The target is the SIMPL domain-containing protein from Erysipelothrix.

Target sequence: MSNKLTIEGLGSVYVTPDMMRFSYELVQDGASYASSFDALKTQYENIVKAFKRVEFNTSLIKTSGIEVSILQPTENQPKMFRCVQRLVFEDNINLTKMSELLDHLRTSDDFNFSLSYFLKDSTKADDDALILAINQATDKAKLIADTSGIRLGHICDMEYMNHSSARPMHRMASADMMGSTMTANDLAVTQSIRISWDIK

Starting binder: MRFVLEDDDVEIVVDVRNVEEDGEPYALVEVDIEDPENALSRSYRVDVEHASDLTFAQIFALTDRAFEDFLESN

Modelled complex:
């Protein structure tokens, strides 16, 4: 039977994302299923043309199935058929091309989309953050033991919770001084680990 | 027009609208930024006749400006 000191260590590294994700929901309402579906198909074809025009690889476009619903009539609106399809495009970050694409896609004030940034492969950042988490836990354990007059023994337990997240953490550390219109800031990739030591 | 830029914990919502005051048209670009701990809003008036006259390069430049303010206030 031994007494234990348990510390949760946190480690973070900062990396520049290298991928972007463009998400768009195609929505067309029509008086009939056929008219709303044909409008959606035309909208999709125009989107693909815009991607080709700015020289994005259209094979990277992924779409959901088409969902159809009926909008119940109201006093001021007749029965309508709504077709909906989601579109997702992931590629290397190129915000100059993306801005040009968006300018071509904008046909009305109702153009809505989302754009996010991520790492293609976060393995090295995850590993580096984990090393820092272990070092932080170890340093904290030594501090507590030294301050309390306790002798720190061997590691007797470790719990790794593989729950990584990435978020912007850099204050004005953006390397985006190259004139990009919306540049990806560094992401903080964070890891944690719980370590227990025998103490005396 | 409205779009969202997302990085895990940070959400940036950009709204671009046509506005007319005293017979003068302009575009209003509103940028709302938040993470679990902080939030910031910025509004920019751009003197154009229609919001569609703004390019996405211009809109993103304003968004970057607002995001830099967000980072500095934390």
């Amino acid at each position: 039977m031994s007494n234990k000191l348990t510390i949760e260590g946190l480690g973070s590294v900062y990396v520049t994302p290298d991928m972007m994700r463009f998400s768009y929901e195609l929505v067309q309402d029509g008086a009939s299923y056929a008219s709303s579906f044909d409008a959606l198909k035309t909208q999709y074809e125009n989107i693909v043309k815009a991607f080709k025009r700015v020289e994005f690889n259209t094979s990277l476009i992924k779409t959901s199935g088409i969902e159809v619903s009926i909008l119940q009539p109201t006093e001021n609106q007749p029965k309508m058929f709504r077709c909906v399809q989601r579109l997702v495009f992931e590629d290397n970050i190129n915000l100059t091309k993306m801005s040009e694409l968006l300018d071509h896609l904008r046909t009305s004030d109702d153009f809505n989309f989302s754009l996010s940034y991520f790492l293609k492969d976060s393995t090295k950042a995850d590993d580096d953050a984990l090393i820092l988490a272990i070092n932080q836990a170890t340093d904290k354990a030594k501090l507590i033991a030294d301050t309390s007059g306790i002798r720190l023994g061997h590691i007797c337990d470790m719990e790794y919770m593989n729950h990584s997240s990435a978020r912007p953490m850099h204050r004005m550390a953006s390397a985006d001084m190259m004139g990009s219109t919306m540049t990806a800031n560094d992401l903080a990739v964070t890891q944690s680990i719980r370590i227990s030591w025998d103490i005396k | 027009m409205r779009f969202v830029l997302e990085d895990d914990d940070v959400e940036i919502v950009v709204d671009v609208r046509n506005v007319e005051e005293d017979g003068e048209p302009y575009a209003l670009v509103e940028v709302d930024i938040e993470d679990p701990e902080n939030a910031l809003s910025r509004s920019y008036r751009v003197d154009v006749e229609h919001a569609s006259d703004l390019t996405f390069a211009q809109i993103f430049a304003l968004t970057d400006r607002a995001f830099e303010d967000f980072l500095e206030s934390n």

All structures and binding outcomes here are computed predictions, not measurements.

## Step 1: Position 64

The first change is D to S at position 64, where the binder's helix packs against target M182 and hydrogen-bonds to its backbone. It leaves the predicted hold on the target about as it was, so the starting design remains the incumbent. The variant cannot be placed reliably, and its contacts offer no explanation.

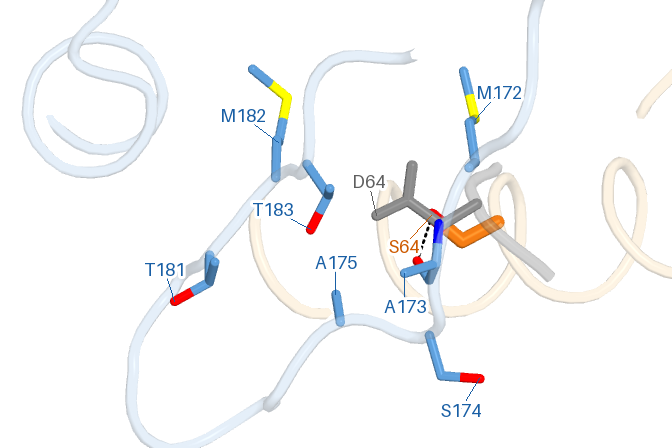
D to S at position 64, with the old side chain gray, the new one orange, and target residues including T181 and M182 blue. These views use one predicted model apiece and draw its polar contacts as dashes; the description keeps to bonds found in a majority of the models.

## Step 2: Positions 7 and 68

Consider D to H at position 7 with E to Q at position 68. In the binder's first strand, D7 bonds to the backbone of target Y117 and touches P168, while E68 in the helix meets target M172. The pair improves predicted binding and is carried forward. H7 only grazes target M182 and N185, and Q68 grazes target S180 and T181. Shedding negative charge may help, but these faint contacts do not explain the gain.

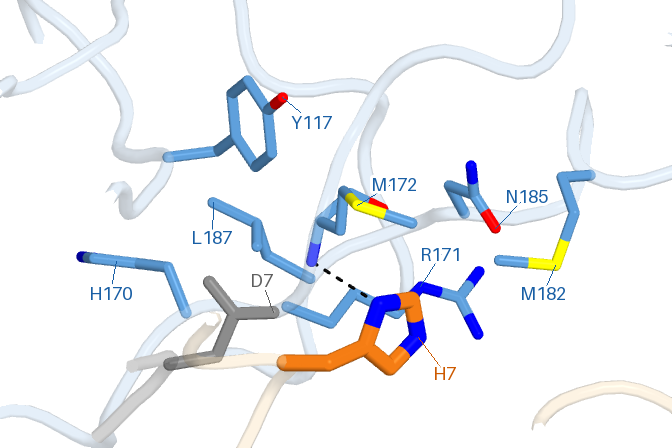
D to H at position 7, near target Y117, M182 and N185.

## Step 3: Positions 8 and 53

D to G at position 8 and D to L at position 53 replace loop residues with no stable target contact in the incumbent. Together they greatly boost predicted affinity, and both are kept. G8 brushes target A166 and L187, while L53 finds no lasting partner. Hydrogen bonds appear from binder E6, H7 and D9 to the backbones of target Y117, N185 and A166, respectively. A flexible glycine may let its neighbors settle, though neither change is tested alone.

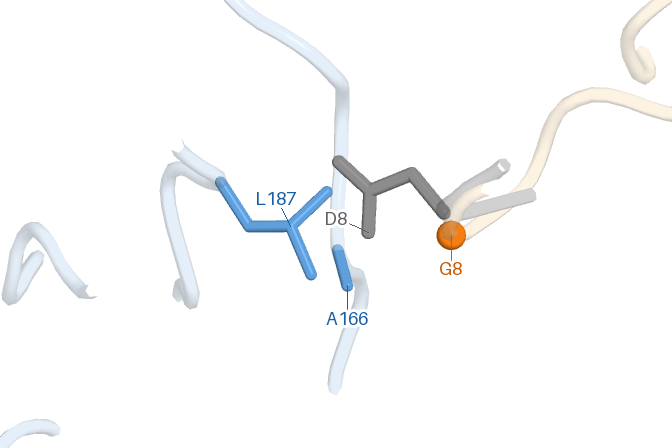
D to G at position 8, near target A166 and L187, with the old binder overlaid on the new pose.

## Step 4: Position 51

A to P at position 51 alters a loop residue whose backbone bonds to target R106. The modelled hold stays about the same, and the incumbent stands. Proline only skims that arginine, which suggests that this bond is dispensable.

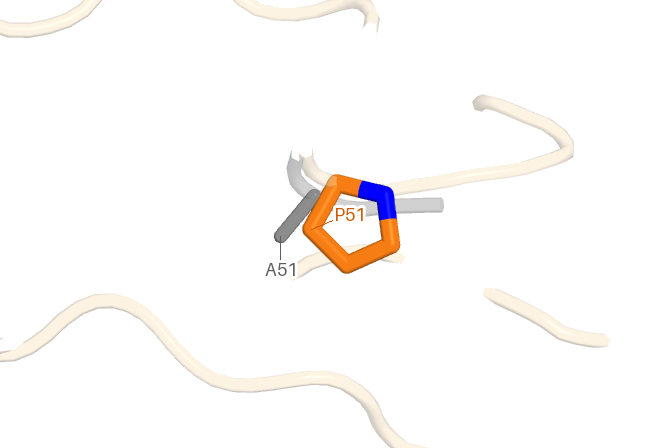
A to P at position 51, with no target residue near enough to show.

## Step 5: Positions 59 and 71

Consider two helix changes, I to P at position 59 and L to Y at position 71. I59 lightly touches target R106, and L71 rests against target P168 and H170. Predicted binding becomes far worse, and both are dropped. P59 has no stable contact, while Y71 bonds to the backbones of target P168 and M169. Binder D9 loses its packing and side-chain bond to target A166. Proline may disrupt the helix, and the larger ring may displace the target's loop.

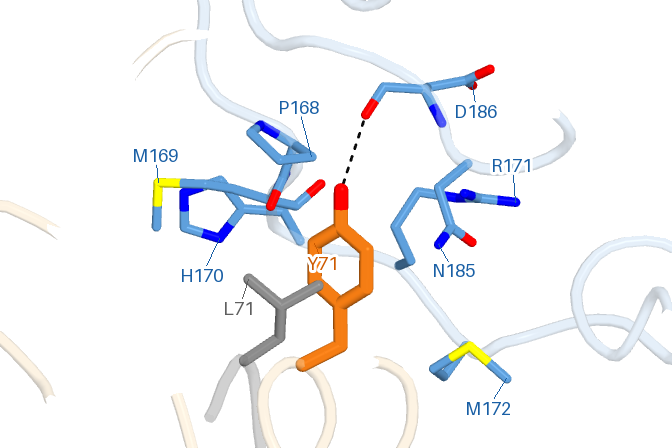
L to Y at position 71, near target P168, M169, H170 and R171.

## Step 6: Positions 5 and 67

L to H at position 5 replaces a strand residue lying against target L115, and F to S at position 67 removes a helix ring from target P168 and N185. The pair compromises predicted affinity and is set aside. H5 still meets target L115 and adds a hydrogen bond to Y117, but S67 has no steady partner, and binder D9 again loses a bond to target A166. Lost aromatic packing plausibly outweighs the new bond.

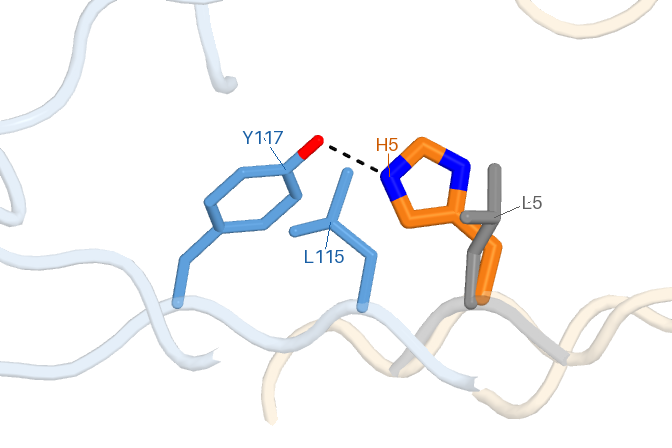
L to H at position 5, beside target L115 and Y117.

## Step 7: Positions 2 and 72

R to Q at position 2 comes with E to L at position 72. R2 bonds through its backbone to target N112, and E72 leans on target H170. The expected hold is essentially unchanged, and neither is kept. Both contacts persist, probably because neither depends on a charged side chain.

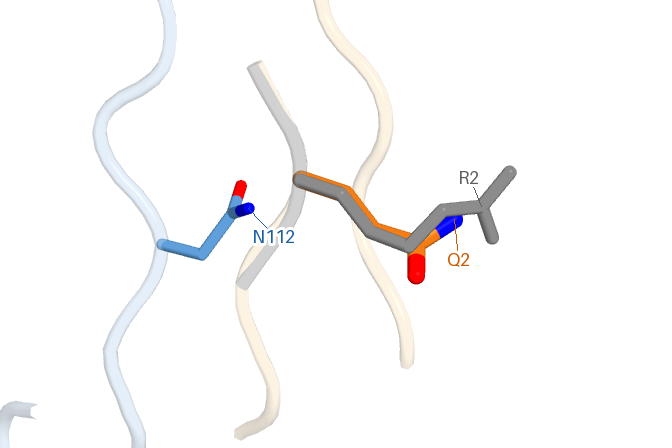
R to Q at position 2, beside target N112.

## Step 8: Position 4

Consider V to I at position 4, where the binder's backbone pairs with that of target F113 and L115. This tends to leave predicted binding alone, so valine stays. Isoleucine preserves the pairing and adds contact with target S114. Both residues suit a strand, and the extra carbon apparently contributes little.

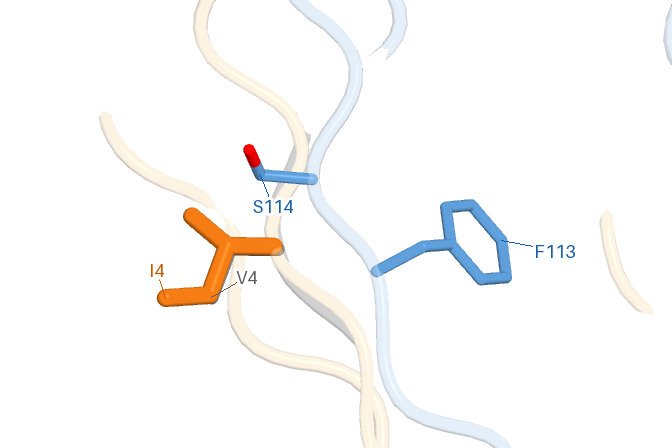
V to I at position 4, beside target F113 and S114.

## Step 9: Positions 2 and 72

R to N at position 2 and E to A at position 72 revisit the backbone bond to target N112 and the packing against target H170. They spare predicted affinity without displacing the incumbent. N2 retains the bond, while A72 scarcely reaches the histidine, again suggesting that these side chains matter little.

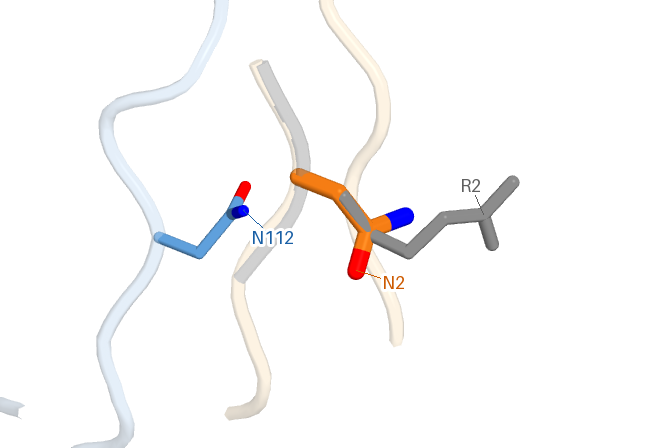
R to N at position 2, beside target N112.

## Step 10: Positions 56 and 71

F to D at position 56 accompanies L to A at position 71. On the binder's helix, F56 nestles among target S99, L102, D103, R106, F111 and F113, and L71 meets target P168 and H170. The changes leave the predicted hold far looser and are discarded. No reliable pose emerges, so any reason is tentative, but a carboxylate would be costly in a largely nonpolar pocket beside target D103.

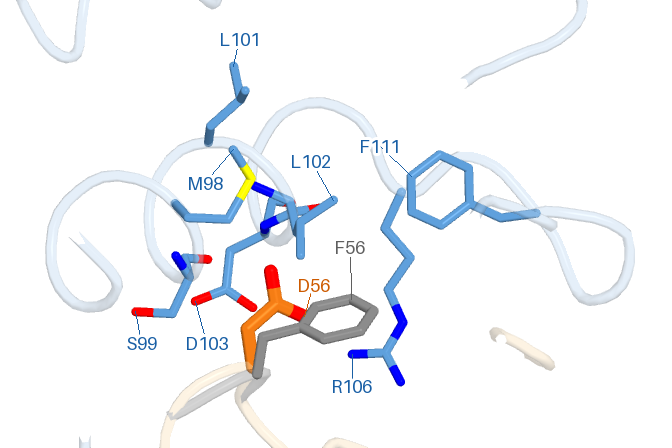
F to D at position 56, overlaid on the earlier pose, near target L102, D103, R106 and F111.

## Step 11: Positions 38 and 64

Consider N to F at position 38, a strand site with no stable target contact, and D to R at position 64, which in the incumbent forms a salt bridge with target R171. Modelled binding worsens sharply, and the incumbent stands. F38 gains no partner, while R64 lies against target T181 and M182 and bonds to the backbone of G179. Binder D9 and Q68 lose bonds to target A166 and N185, respectively. Reversing the charge near target R171 may unsettle this region, although F38 could share the blame.

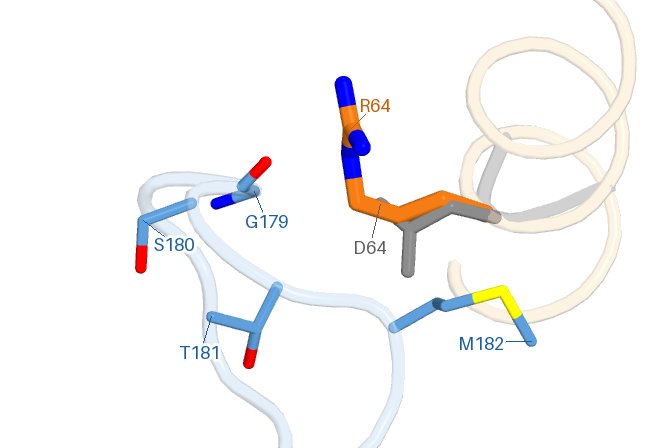
D to R at position 64, near target G179, T181 and M182, with the old binder overlaid on the new pose.

## Step 12: Position 7

H to I at position 7 replaces a residue that touches target Y117, P168, A184, N185 and L187 and bonds to the backbone of N185. The change boosts predicted affinity and gives a new incumbent. I7 packs only against target Y117. Elsewhere, binder F60 gains contact with target L95, and binder D64 loses its salt bridge. The gain may reflect isoleucine's preference for strands and its easier burial, since the contacts alone do not account for it.

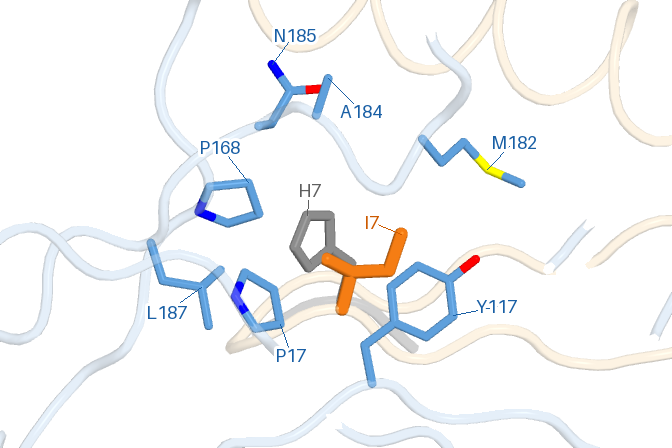
H to I at position 7, near target Y117, P168, N185 and L187.

## Step 13: Position 7

I to Y at position 7 puts a ring in place of the isoleucine resting on target Y117. The computed hold remains much as it was, so isoleucine stays. Tyrosine also reaches target P17, P168, M182, T183, N185 and L187, bonding to the backbones of M182 and N185. Binder F60 loses contact with target M182, so the cost of fitting the ring may cancel its benefit.

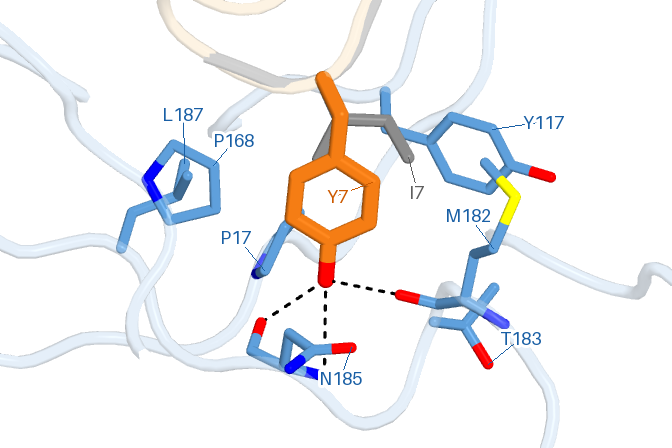
I to Y at position 7, near target P17, Y117, M182 and N185.

## Step 14: Positions 6 and 56

Consider E to V at position 6 with F to E at position 56. E6 pairs its backbone with target L115 and Y117 and touches S116, while F56 fills the pocket around target L102, F111 and F113. Predicted binding is far worse, and the pair is rejected. V6 preserves the strand contacts. E56 forms a salt bridge with target R106 but sits near the like charge of D103 and gives up the nonpolar packing, making it the likelier cause.

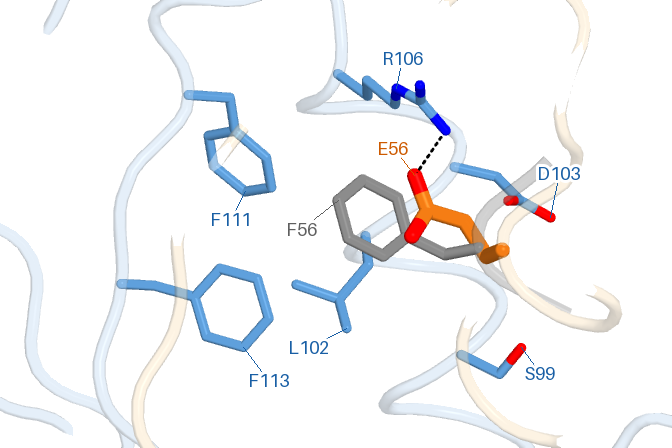
F to E at position 56, near target D103, R106, F111 and F113.

## Step 15: Positions 2 and 5

R to V at position 2, whose backbone bonds to target N112, joins L to W at position 5, which touches target L115 and M182. The pair leaves expected affinity about level and is not adopted. V2 keeps the bond, and W5 extends its packing to target L95 and Y117. There seems to be room for a large ring, but leucine apparently suffices.

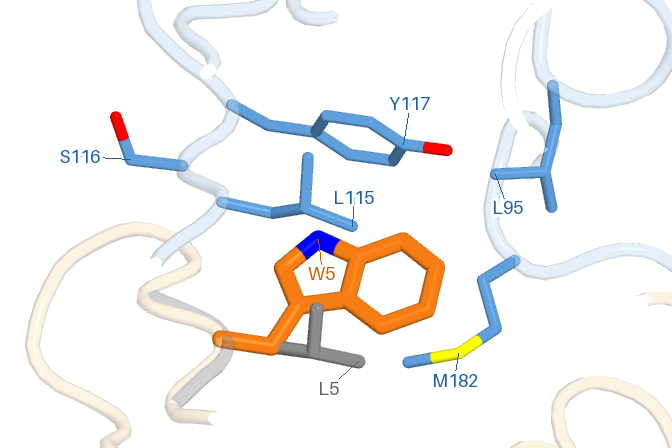
L to W at position 5, near target L95, L115, Y117 and M182.

## Step 16: Position 71

L to F at position 71 enlarges a side chain lying against target P168, H170 and N185. It leaves the predicted hold looser, so leucine stays. The ring trades target N185 for M169, while binder M1 and D9 lose bonds to target D109 and A166, respectively. As with tyrosine, aromatic bulk here may shift the binder at the expense of other contacts.

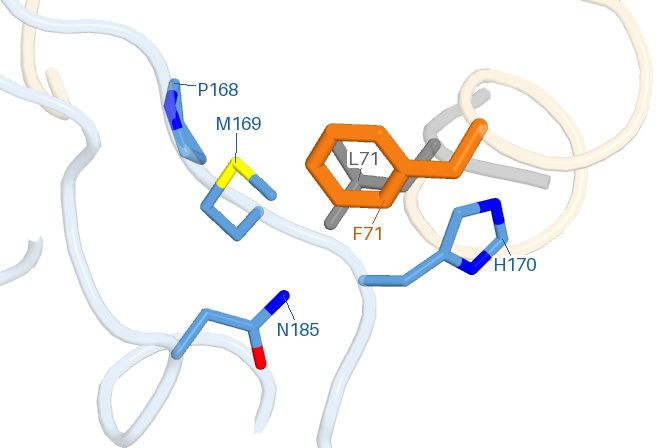
L to F at position 71, near target P168, M169, H170 and N185.

## What the predictions favor

The best design is the incumbent from step 12, predicted to bind far better than the start. It carries D to I at position 7, D to G at position 8, D to L at position 53 and E to Q at position 68.

Final binder: MRFVLEIGDVEIVVDVRNVEEDGEPYALVEVDIEDPENALSRSYRVDVEHASLLTFAQIFALTDRAFQDFLESN

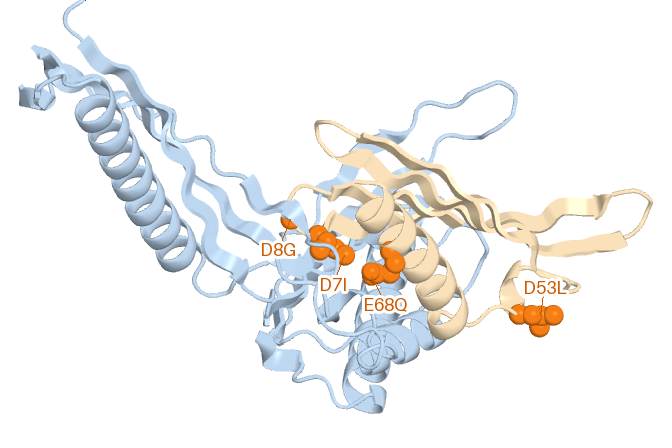
The final complex, with the target pale blue, the binder pale orange and side chains that differ from the start as orange spheres.

The predictions favor a binder strand that pairs with target F113, L115 and Y117 through the backbone at positions 4 and 6. Position 2 tolerates varied side chains, position 5 accepts leucine or tryptophan, and position 7 does best with isoleucine or tyrosine. G8 and L53 are favored as a pair, and Q68 is supported only alongside a change at position 7. The bond from binder D9 to the backbone of target A166 seems worth preserving, since several poorer variants lose it.

On the helix, the predictions favor nonpolar packing: F56 in the pocket formed by target L102, F111 and F113, and F67 and L71 against target P168. Binder F60, never varied, covers target L95, L102 and M182. An aromatic ring at position 71 is best avoided. So too, on the evidence of paired changes, are an acid at position 56, proline at position 59, arginine at position 64 and a small polar residue at position 67.